# An antibody Fv against a Pseudoalteromonas N-acetyltransferase

Target N-acetyltransferase: MNLLTSDRFKLRYLEAADASAKYLNWLNSGVSEFILNKPESNSGLVAYIEEQLADKDVYFYGIFTLDCDEHIGNIKFIIKGKSRDCVEMGILIGEKAWHGKGVAKEVIECFARHAKQQLGITKMQLGVDSANTAAVSAYYKIGFKVVDDGRNDGGLTMLWEF

Starting Fv, heavy chain (HC) and light chain (LC): VH: EVQLVESGGGLVQPGGSLRLSCAASGFTFDDYDMHWVRQAPGKGLEWVASIRVYNGKTYYADSVKGRFTISADTSKNTAYLQMNSLRAEDTAVYYCARTRRGTGYFGYDRDYWGQGTLVTVSS VL: DIQMTQSPSSLSASVGDRVTITCRASQSIYNQLAWYQQKPGKAPKLLIYSASRLDSGVPSRFSGSRSGTDFTLTISSLQPEDFATYYCQQKRSNPRTFGQGTKVEIK

This is the structural model for those sequences.
Amino acid sequence: MNLLTSDRFKLRYLEAADASAKYLNWLNSGVSEFILNKPESNSGLVAYIEEQLADKDVYFYGIFTLDCDEHIGNIKFIIKGKSRDCVEMGILIGEKAWHGKGVAKEVIECFARHAKQQLGITKMQLGVDSANTAAVSAYYKIGFKVVDDGRNDGGLTMLWEF
Amino acid sequence: EVQLVESGGGLVQPGGSLRLSCAASGFTFDDYDMHWVRQAPGKGLEWVASIRVYNGKTYYADSVKGRFTISADTSKNTAYLQMNSLRAEDTAVYYCARTRRGTGYFGYDRDYWGQGTLVTVSS
Amino acid sequence: DIQMTQSPSSLSASVGDRVTITCRASQSIYNQLAWYQQKPGKAPKLLIYSASRLDSGVPSRFSGSRSGTDFTLTISSLQPEDFATYYCQQKRSNPRTFGQGTKVEIK
């Protein structure tokens, strides 16, 4: 599970060396509007990456283009429940040039195929702010459905059974 | 509606034991971390223990390590705090609280608190 | 452990005053800080999470900000229902420690 490939991208575990100025710039810009826990320094970002990788239930990938090995975003999965058949997913497409180009669908489906085969994972859930209409629309197109619309806080929980 | 209902508090002598319960309803219990936070009379808030419900990982304040045990029973949607070797300084209102565990890429890491249960440790 | 140093321990203010309460973390906690309001005999109520985000239903007169390891809760125009004790809590690492509290009293 440490290296997955799709038509245009590879997903590999992040490393301390991936704590780049580019990644920090994503965290200081509008592309990260809905992200919590934003490290503001290189050393803070290194510590964050290492902490995530130390948790055996966390899969923290960088999204890299196959043609140029360009780091364009991250995707994280956390194993949920004792049956270990569900993950919670979060995604950041940091490079604006890649927005609206089907990146999320491609990499989410890539993980789902490999996770089903290798880990027995058949369900994916996520939280999303209802104001993030682009993300909500993209998740519907993949096959996610709203299963909890929050408690007057605007948060949605969506579930995909694949 | 979310509910957290604490019970099991009472008067106990030093060296005694109590088990507190936090019965949860109105949410998917496995998606949350559960916490115990206490407040001694006239004092501030002190975090006591936490459990990550889905995998059972536990965390404790140094003041209670070795004496208190947090646990969760997903079949009953209930968190517990087993308190052993109680001391006078453990006298407090004990609150349970929940926080949603998420990827950090979205999530309202919002707490919900119960009403508390009083533990009095006195001779 | 991460220590949260909250100041002042108490303050007196009148309705309509601007009130500022600060917390300093002993090490970096990024934005992983919450502010709570507590009235006598009641459980703490979340006001602000992630340093600056208002919880649902919290009036806009409350705001939070961060500068490095220094965090500020501001009440822009104090109302009668705002007389309470306020706590910060870091959520970066266990133990998820609290500040000592700030009691806001009627002048």
């Amino acid at each position: 599970m440490n290296l997955l490939t799709s038509d245009r991208f590879k997903l590999r575990y992040l490393e301390a060396a991936d704590a780049s100025a580019k990644y920090l710039n994503w965290l200081n810009s509008g592309v990260s509007e809905f992200i919590l826990n934003k490290p503001e320094s290189n050393s803070g970002l290194v510590a964050y990456i290492e902490e995530q990788l130390a948790d055996k239930d966390v899969y923290f990938y960088g999204i890299f283009t196959l043609d140029c090995d360009e780091h364009i975003g991250n995707i994280k999965f956390i194993i949920k429940g004792k049956s270990r058949d569900c993950v919670e997913m979060g995604i950041l497409i940091g490079e604006k040039a890649w927005h609206g180009k089907g990146v999320a669908k491609e990499v989410i489906e890539c993980f789902a195929r490999h996770a089903k085969q290798q880990l027995g994972i058949t369900k994916m859930q996520l939280g999303v702010d209802s104001a993030n209409t682009a993300a909500v629309s993209a998740y519907y197109k993949i096959g996610f459905k709203v299963v909890d619309d929050g408690r007057n806080d605007g948060g949605l929980t969506m579930l995909w059974e694949f | 509606e979310v509910q957290l209902v604490e019970s099991g508090g009472g008067l106990v002598q030093p060296g005694g034991s109590l088990r507190l319960s936090c019965a949860a309803s109105g949410f998917t219990f496995d998606d949350y971390d559960m916490h115990w936070v206490r407040q001694a009379p006239g004092k501030g808030l002190e975090w006591v223990a936490s459990i990550r419900v889905y995998n059972g990982k536990t965390y404790y304040a140094d003041s209670v390590k070795g004496r208190f045990t947090i646990s969760a029973d997903t079949s009953k949607n209930t968190a517990y705090l087993q308190m052993n070797s109680l001391r006078a300084e453990d006298t407090a209102v004990y609150y349970c609280a929940r926080t949603r565990r998420g990827t950090g890429y979205f999530g309202y890491d919002r707490d919900y608190w119960g009403q508390g249960t009083l533990v009095t440790v006195s001779s | 452990d991460i220590q949260m140093t909250q100041s002042p321990s108490s303050l007196s203010a009148s309705v309509g005053d601007r009130v500022t309460i600060t917390c300093r973390a002993s090490q970096s906690i990024y934005n992983q800080l919450a502010w709570y309001q507590q009235k006598p005999g009641k459980a703490p109520k979340l006001l602000i999470y992630s340093a600056s985000r208002l919880d649902s239903g919290v009036p806009s007169r409350f705001s939070g900000s961060r500068s490095g390891t220094d965090f500020t809760l501001t009440i822009s125009s104090l109302q009668p229902e705002d007389f309470a004790t306020y706590y910060c809590q870091q959520k970066r690492s266990n133990p998820r420690t609290f500040g000592q509290g700030t009691k806001v009293e009627i002048k």

## The site

The site centred on target strands carrying K76, I78 and E88–L92, bordered by loops around L36, K80 and D153. CDR-H3 supplied most of the starting interface, with HC T103 and Y105 lying against the strands. Numbering is sequential along each chain. All structures and binding changes were computed predictions, and none was checked by experiment.

## The tip of CDR-H3 and its neighbours

In step 1, HC T103Q+R110Y ranked worse than the starting design, the initial running best. HC T103 had fitted against target I78 and E88–G90, and HC R110 had formed a salt bridge with target D153. Tyrosine removed that positive charge, but the variant could not be placed reliably, leaving the cause open.

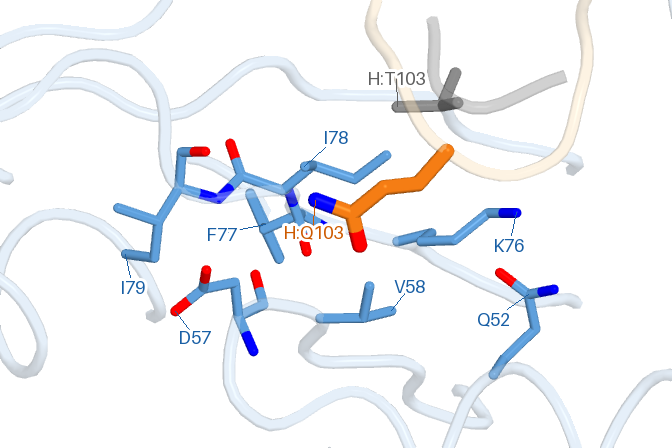
HC T103Q, laid onto the earlier pose near target K76, F77 and I78, with the old side chain gray, the new one orange and target residues blue. Each close-up shows one of several predicted models, with close polar atoms joined by dashes; the description keeps to bonds found in a majority of the models.

Step 2, HC T103I+G104P with LC R92S, was predicted to bind more weakly. HC G104 had hydrogen-bonded to target L36, backbone to backbone, whereas LC R92 had no stable partner. Proline lacks an amide hydrogen and restricts the backbone, which may have mattered, although the new pose was uncertain.

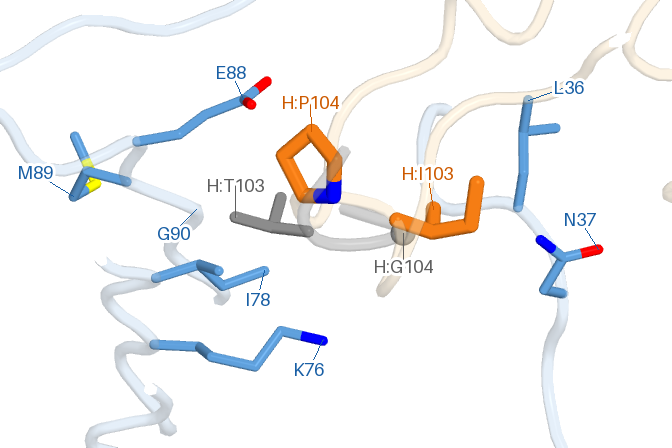
HC T103I+G104P near target L36, K76, I78 and E88.

HC D31S+G102K+Y105R, in step 3, also ranked worse. It removed the charge pairing HC D31 with target K80, enlarged the lightly touching HC G102, and replaced a ring nestled among target I35, F60, I91 and L92. Arginine plausibly suited that largely hydrophobic pocket poorly, but no dependable pose emerged.

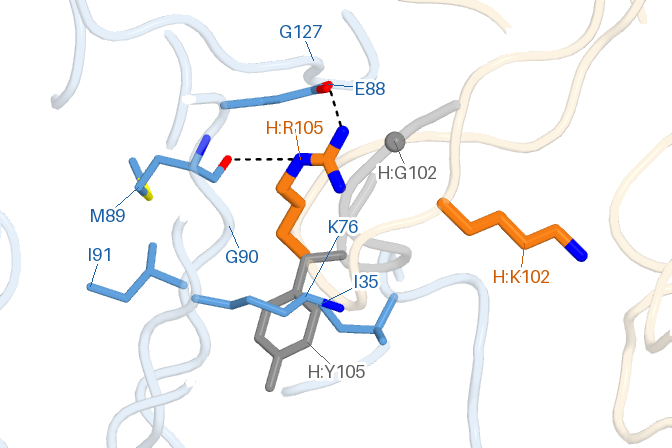
HC Y105R+G102K near target I35, K76, E88 and I91.

With HC R100W+T103I in step 4, the ranking was essentially unchanged. HC W100 traded a salt bridge with target E88 for packing on G127. HC I103 kept threonine's packing and its backbone bond to target K76, but lost the bond to E88. Gains elsewhere, including a salt bridge from LC R53 to target E33, may have compensated.

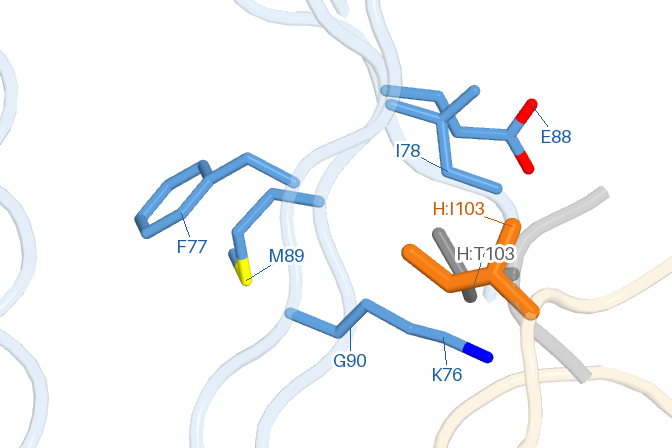
HC T103I beside target K76, I78 and E88–G90.

Step 5 combined HC R52W+T103I with LC N31Q and again ranked about level. Neither HC R52 nor LC N31 had held the target steadily. The pose was unresolved, but isoleucine, β-branched like threonine, again appeared tolerable at HC 103.

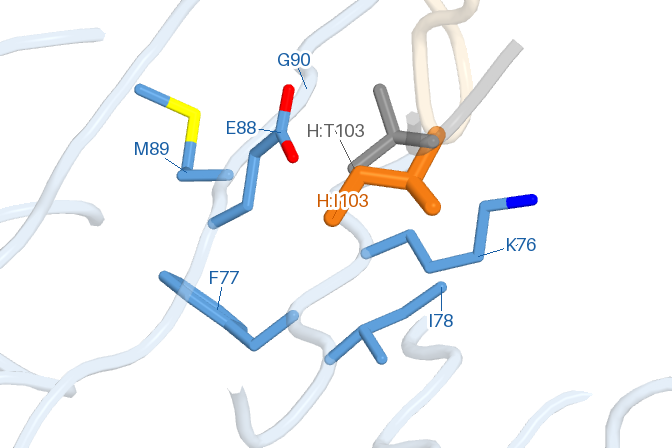
HC T103I among target K76, F77, I78 and E88.

In step 6, HC Y54V+G102D+G104Y was less likely to bind, by the model. HC Y54 and G102 had only grazed target I78, and aspartate introduced a negative charge near target E88. Repulsion was possible, though no trustworthy structure supported it.

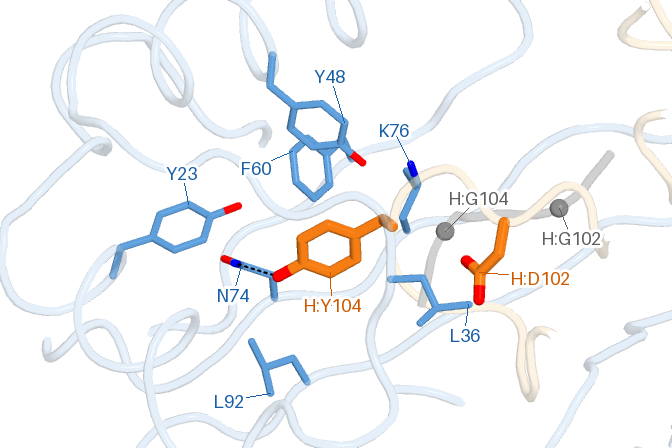
HC G104Y+G102D with target Y23, L36, F60 and K76.

## CDR-H3 and the surrounding loops

Step 7, HC R110K with LC R53F+R92Y, ranked worse. Lysine preserved the charge facing target D153, while aromatic rings replaced LC R53, which had brushed target E33 and F34, and the unengaged LC R92. With the pose undetermined, contacts did not explain the decline.

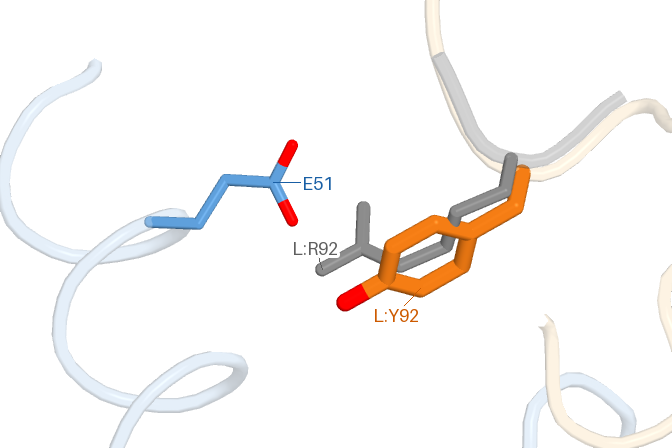
LC R92Y, laid onto the earlier pose near target E51.

HC D31A+R110K with LC R92F left the ranking much the same in step 8. Alanine could not keep the salt bridge to target K80, suggesting that it was dispensable here, although the binding mode was unclear.

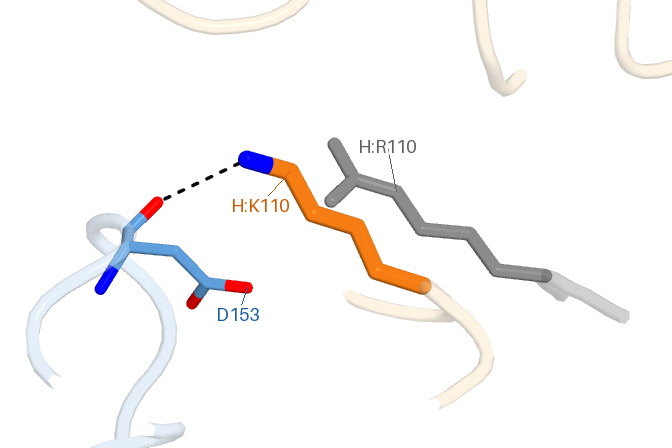
HC R110K near target D153.

Step 9, HC G26A+G102L+G104Y, likewise made little predicted difference, but the pose shifted. HC A26 newly reached target R151 and HC L102 met G127, while HC Y104 lost the backbone bond to L36 and only skimmed K76. HC R100 switched from target E88 to D153, and HC T28 and Y32 bonded to D148. One set of contacts seemed to have replaced another.

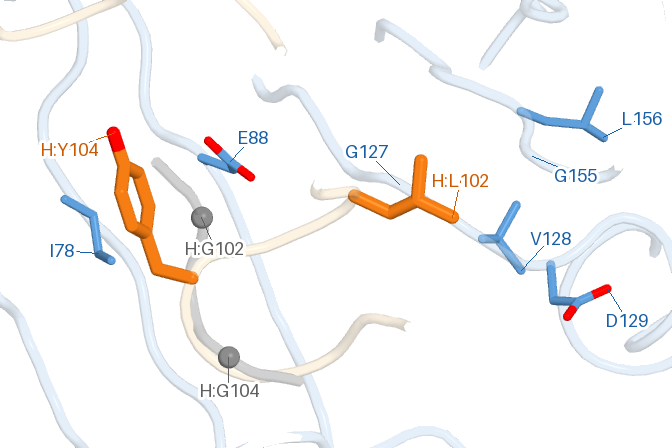
HC G104Y+G102L with target I78, E88 and G127–D129.

For HC Y54F+R101E+G104L, step 10, weaker binding was predicted. HC R101 had rested on target I78 and bonded to K80 through its backbone. Its charge was reversed, HC Y54 lost its hydroxyl and the glycine facing target L36 gained bulk. The modelled complex was too uncertain to separate these effects.

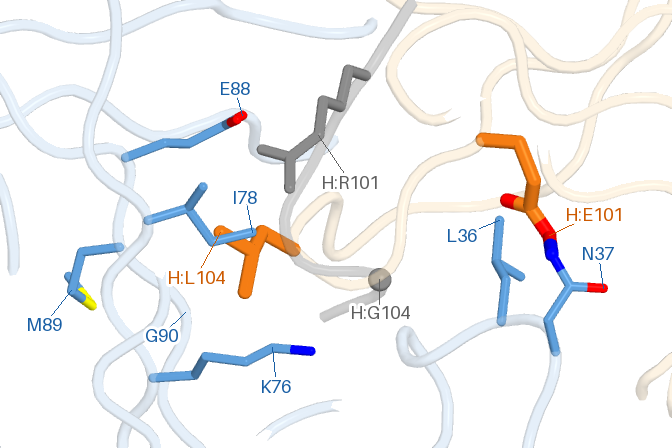
HC G104L+R101E near target L36, K76, I78 and E88.

Step 11, HC V53F+Y105R with LC Y30K, ranked worse. HC V53 had no lasting contact, and LC Y30 had only brushed target K38. No reliable pose was obtained, but this repeated decline with HC Y105R was consistent with the pocket preferring an aromatic ring.

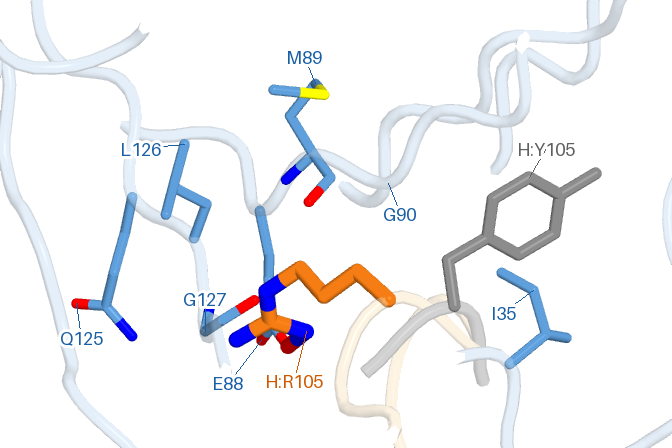
HC Y105R near target I35, M89, G90 and G127.

## CDR-H2 and the light-chain edge

In step 12, HC G56D with LC Q32R+S50D was predicted to bind much more tightly and became the running best. HC D56 formed a salt bridge with target K82, where glycine had made no steady contact. LC D50 newly packed on target L36, while LC R32, like the glutamine before it, touched that loop only lightly. The pose shifted, bringing HC Y54 to target D57 and G81. The new charge pair may have anchored this edge, though no mutation was isolated.

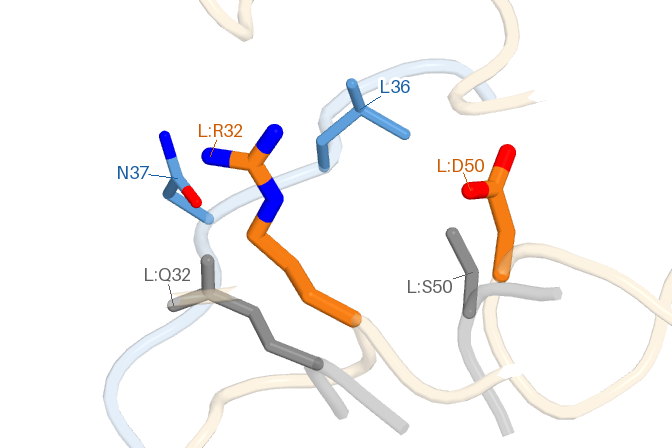
LC Q32R+S50D beside target L36 and N37.

HC T28N+D56S+G102Y, step 13, ranked worse than this new running best. Serine abolished the salt bridge to target K82, HC N28 stayed unengaged, and HC Y102 touched target I78 and E88 as faintly as glycine had. Hydrogen bonds to target Y23 and E33 also disappeared, despite LC gains at N37. The result supported a role for HC D56 without proving it.

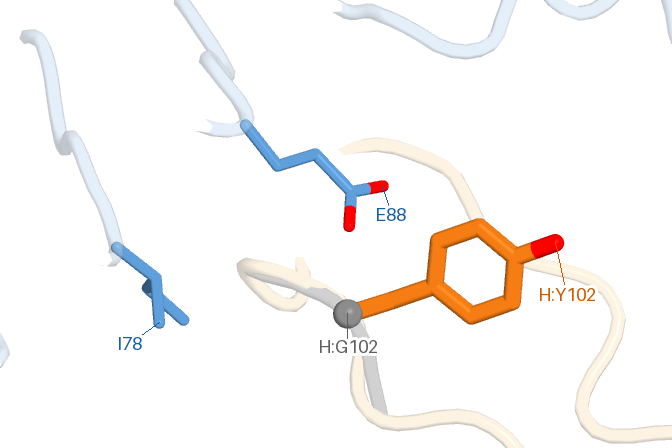
HC G102Y beside target I78 and E88.

## The flanks of CDR-H3 and CDR-L1

Step 14, HC Y32N+G104L+D109R, was far less likely to bind, by the model. HC Y32 had hydrogen-bonded to target D153, and HC G104 and D109 had both engaged L36. Shortening the tyrosine, enlarging the glycine and reversing the charge may have disturbed both loops, but the variant's placement was unreliable.

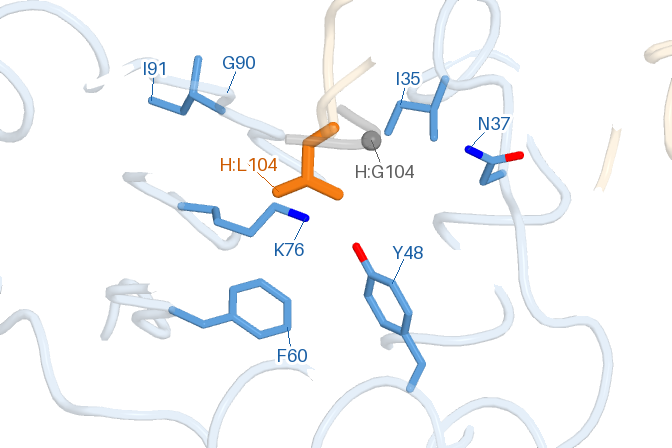
HC G104L with target I35, N37, F60 and K76.

HC R100Y with LC D50S ranked far better in step 15 and was carried forward. HC Y100 replaced the salt bridge to target E88 with packing on that residue and hydrogen bonds to E88 and Q125. HC V2 and R98 reached target G150, although HC D31 neared the like-charged D149. The restored LC S50 hardly touched target L36, so aspartate there was not required. Tyrosine's ring and hydroxyl together may have suited this polar patch better than arginine or tryptophan.

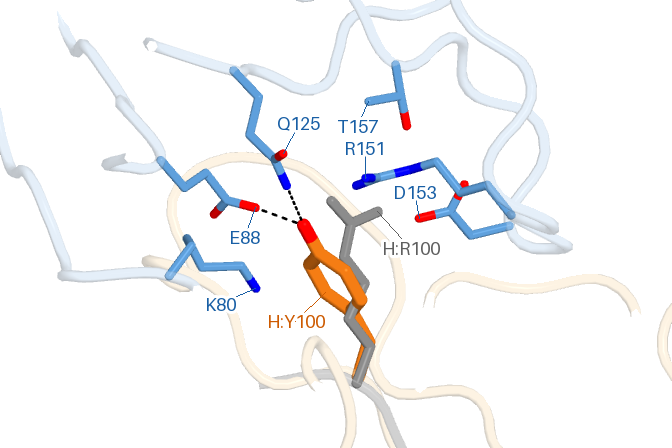
HC R100Y among target K80, E88, Q125 and D153.

In step 16, HC F106Y+R110H with LC Y30W was predicted to bind more tightly and was kept. HC Y106 retained packing on target F34 and G127–D129, lost R151 and added a hydrogen bond to the D129 backbone. HC H110 bonded to target D153, where arginine had by then bonded to the N152 backbone. The larger LC W30 kept tyrosine's contacts with target N37–P39 and Y48 and extended to G44. These modest extensions probably outweighed losses at target G150 and E40, but their individual shares were unknown.

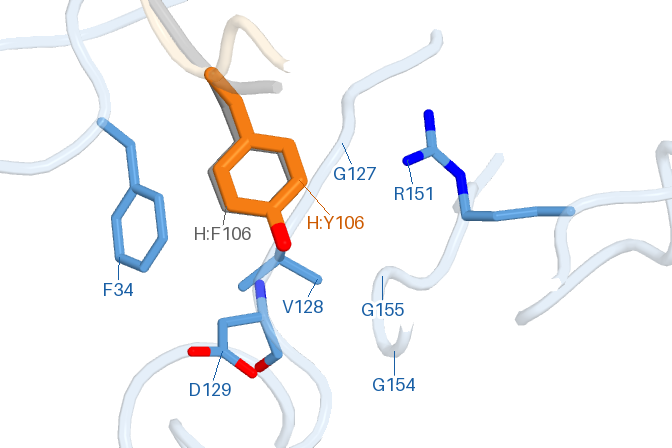
HC F106Y against target F34 and G127–D129.

## The whole interface

The step 16 design was the overall best. It carried HC G56D+R100Y+F106Y+R110H and LC Y30W+Q32R, ranked far better than the start and had a confidently predicted interface.

Final Fv: VH: EVQLVESGGGLVQPGGSLRLSCAASGFTFDDYDMHWVRQAPGKGLEWVASIRVYNDKTYYADSVKGRFTISADTSKNTAYLQMNSLRAEDTAVYYCARTYRGTGYYGYDHDYWGQGTLVTVSS VL: DIQMTQSPSSLSASVGDRVTITCRASQSIWNRLAWYQQKPGKAPKLLIYSASRLDSGVPSRFSGSRSGTDFTLTISSLQPEDFATYYCQQKRSNPRTFGQGTKVEIK

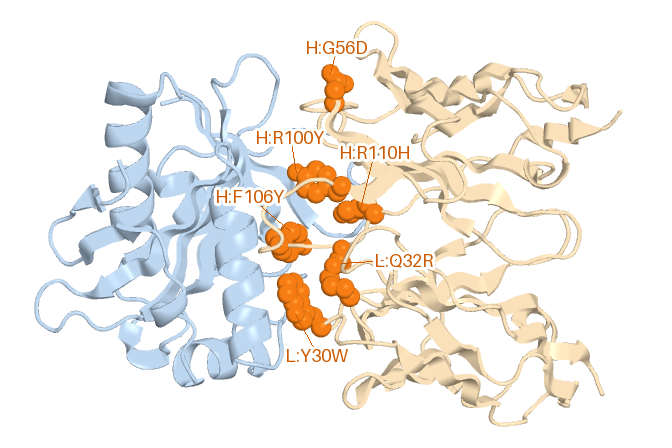
The final complex, with the target pale blue, the binder pale orange and side chains differing from the start as orange spheres.

The predictions favored a CDR-H3 core with threonine at HC 103 against target I78 and E88, and an aromatic ring at HC 105 in the I35, F60 and L92 pocket. Glycines at HC 104 and 107 made backbone bonds to target L36 and F34. Tyrosines at HC 100 and 106 combined packing with hydrogen bonds to target E88 and the D129 backbone.

At the rim, the favored design placed an acid at HC 56 opposite target K82, a hydrogen-bonding residue at HC 110 by D153, and a large aromatic at LC 30 over N37–P39. LC R32 lay along target L36 and N37, while LC R53, R66 and R92 paired with E33, E40 and E51.

The predictions argued against arginine at HC 105 and removal of the acid at HC 56. Variants enlarging HC G102 or G104 at best broke even. Because mutations always came in groups, these preferences remained inferences.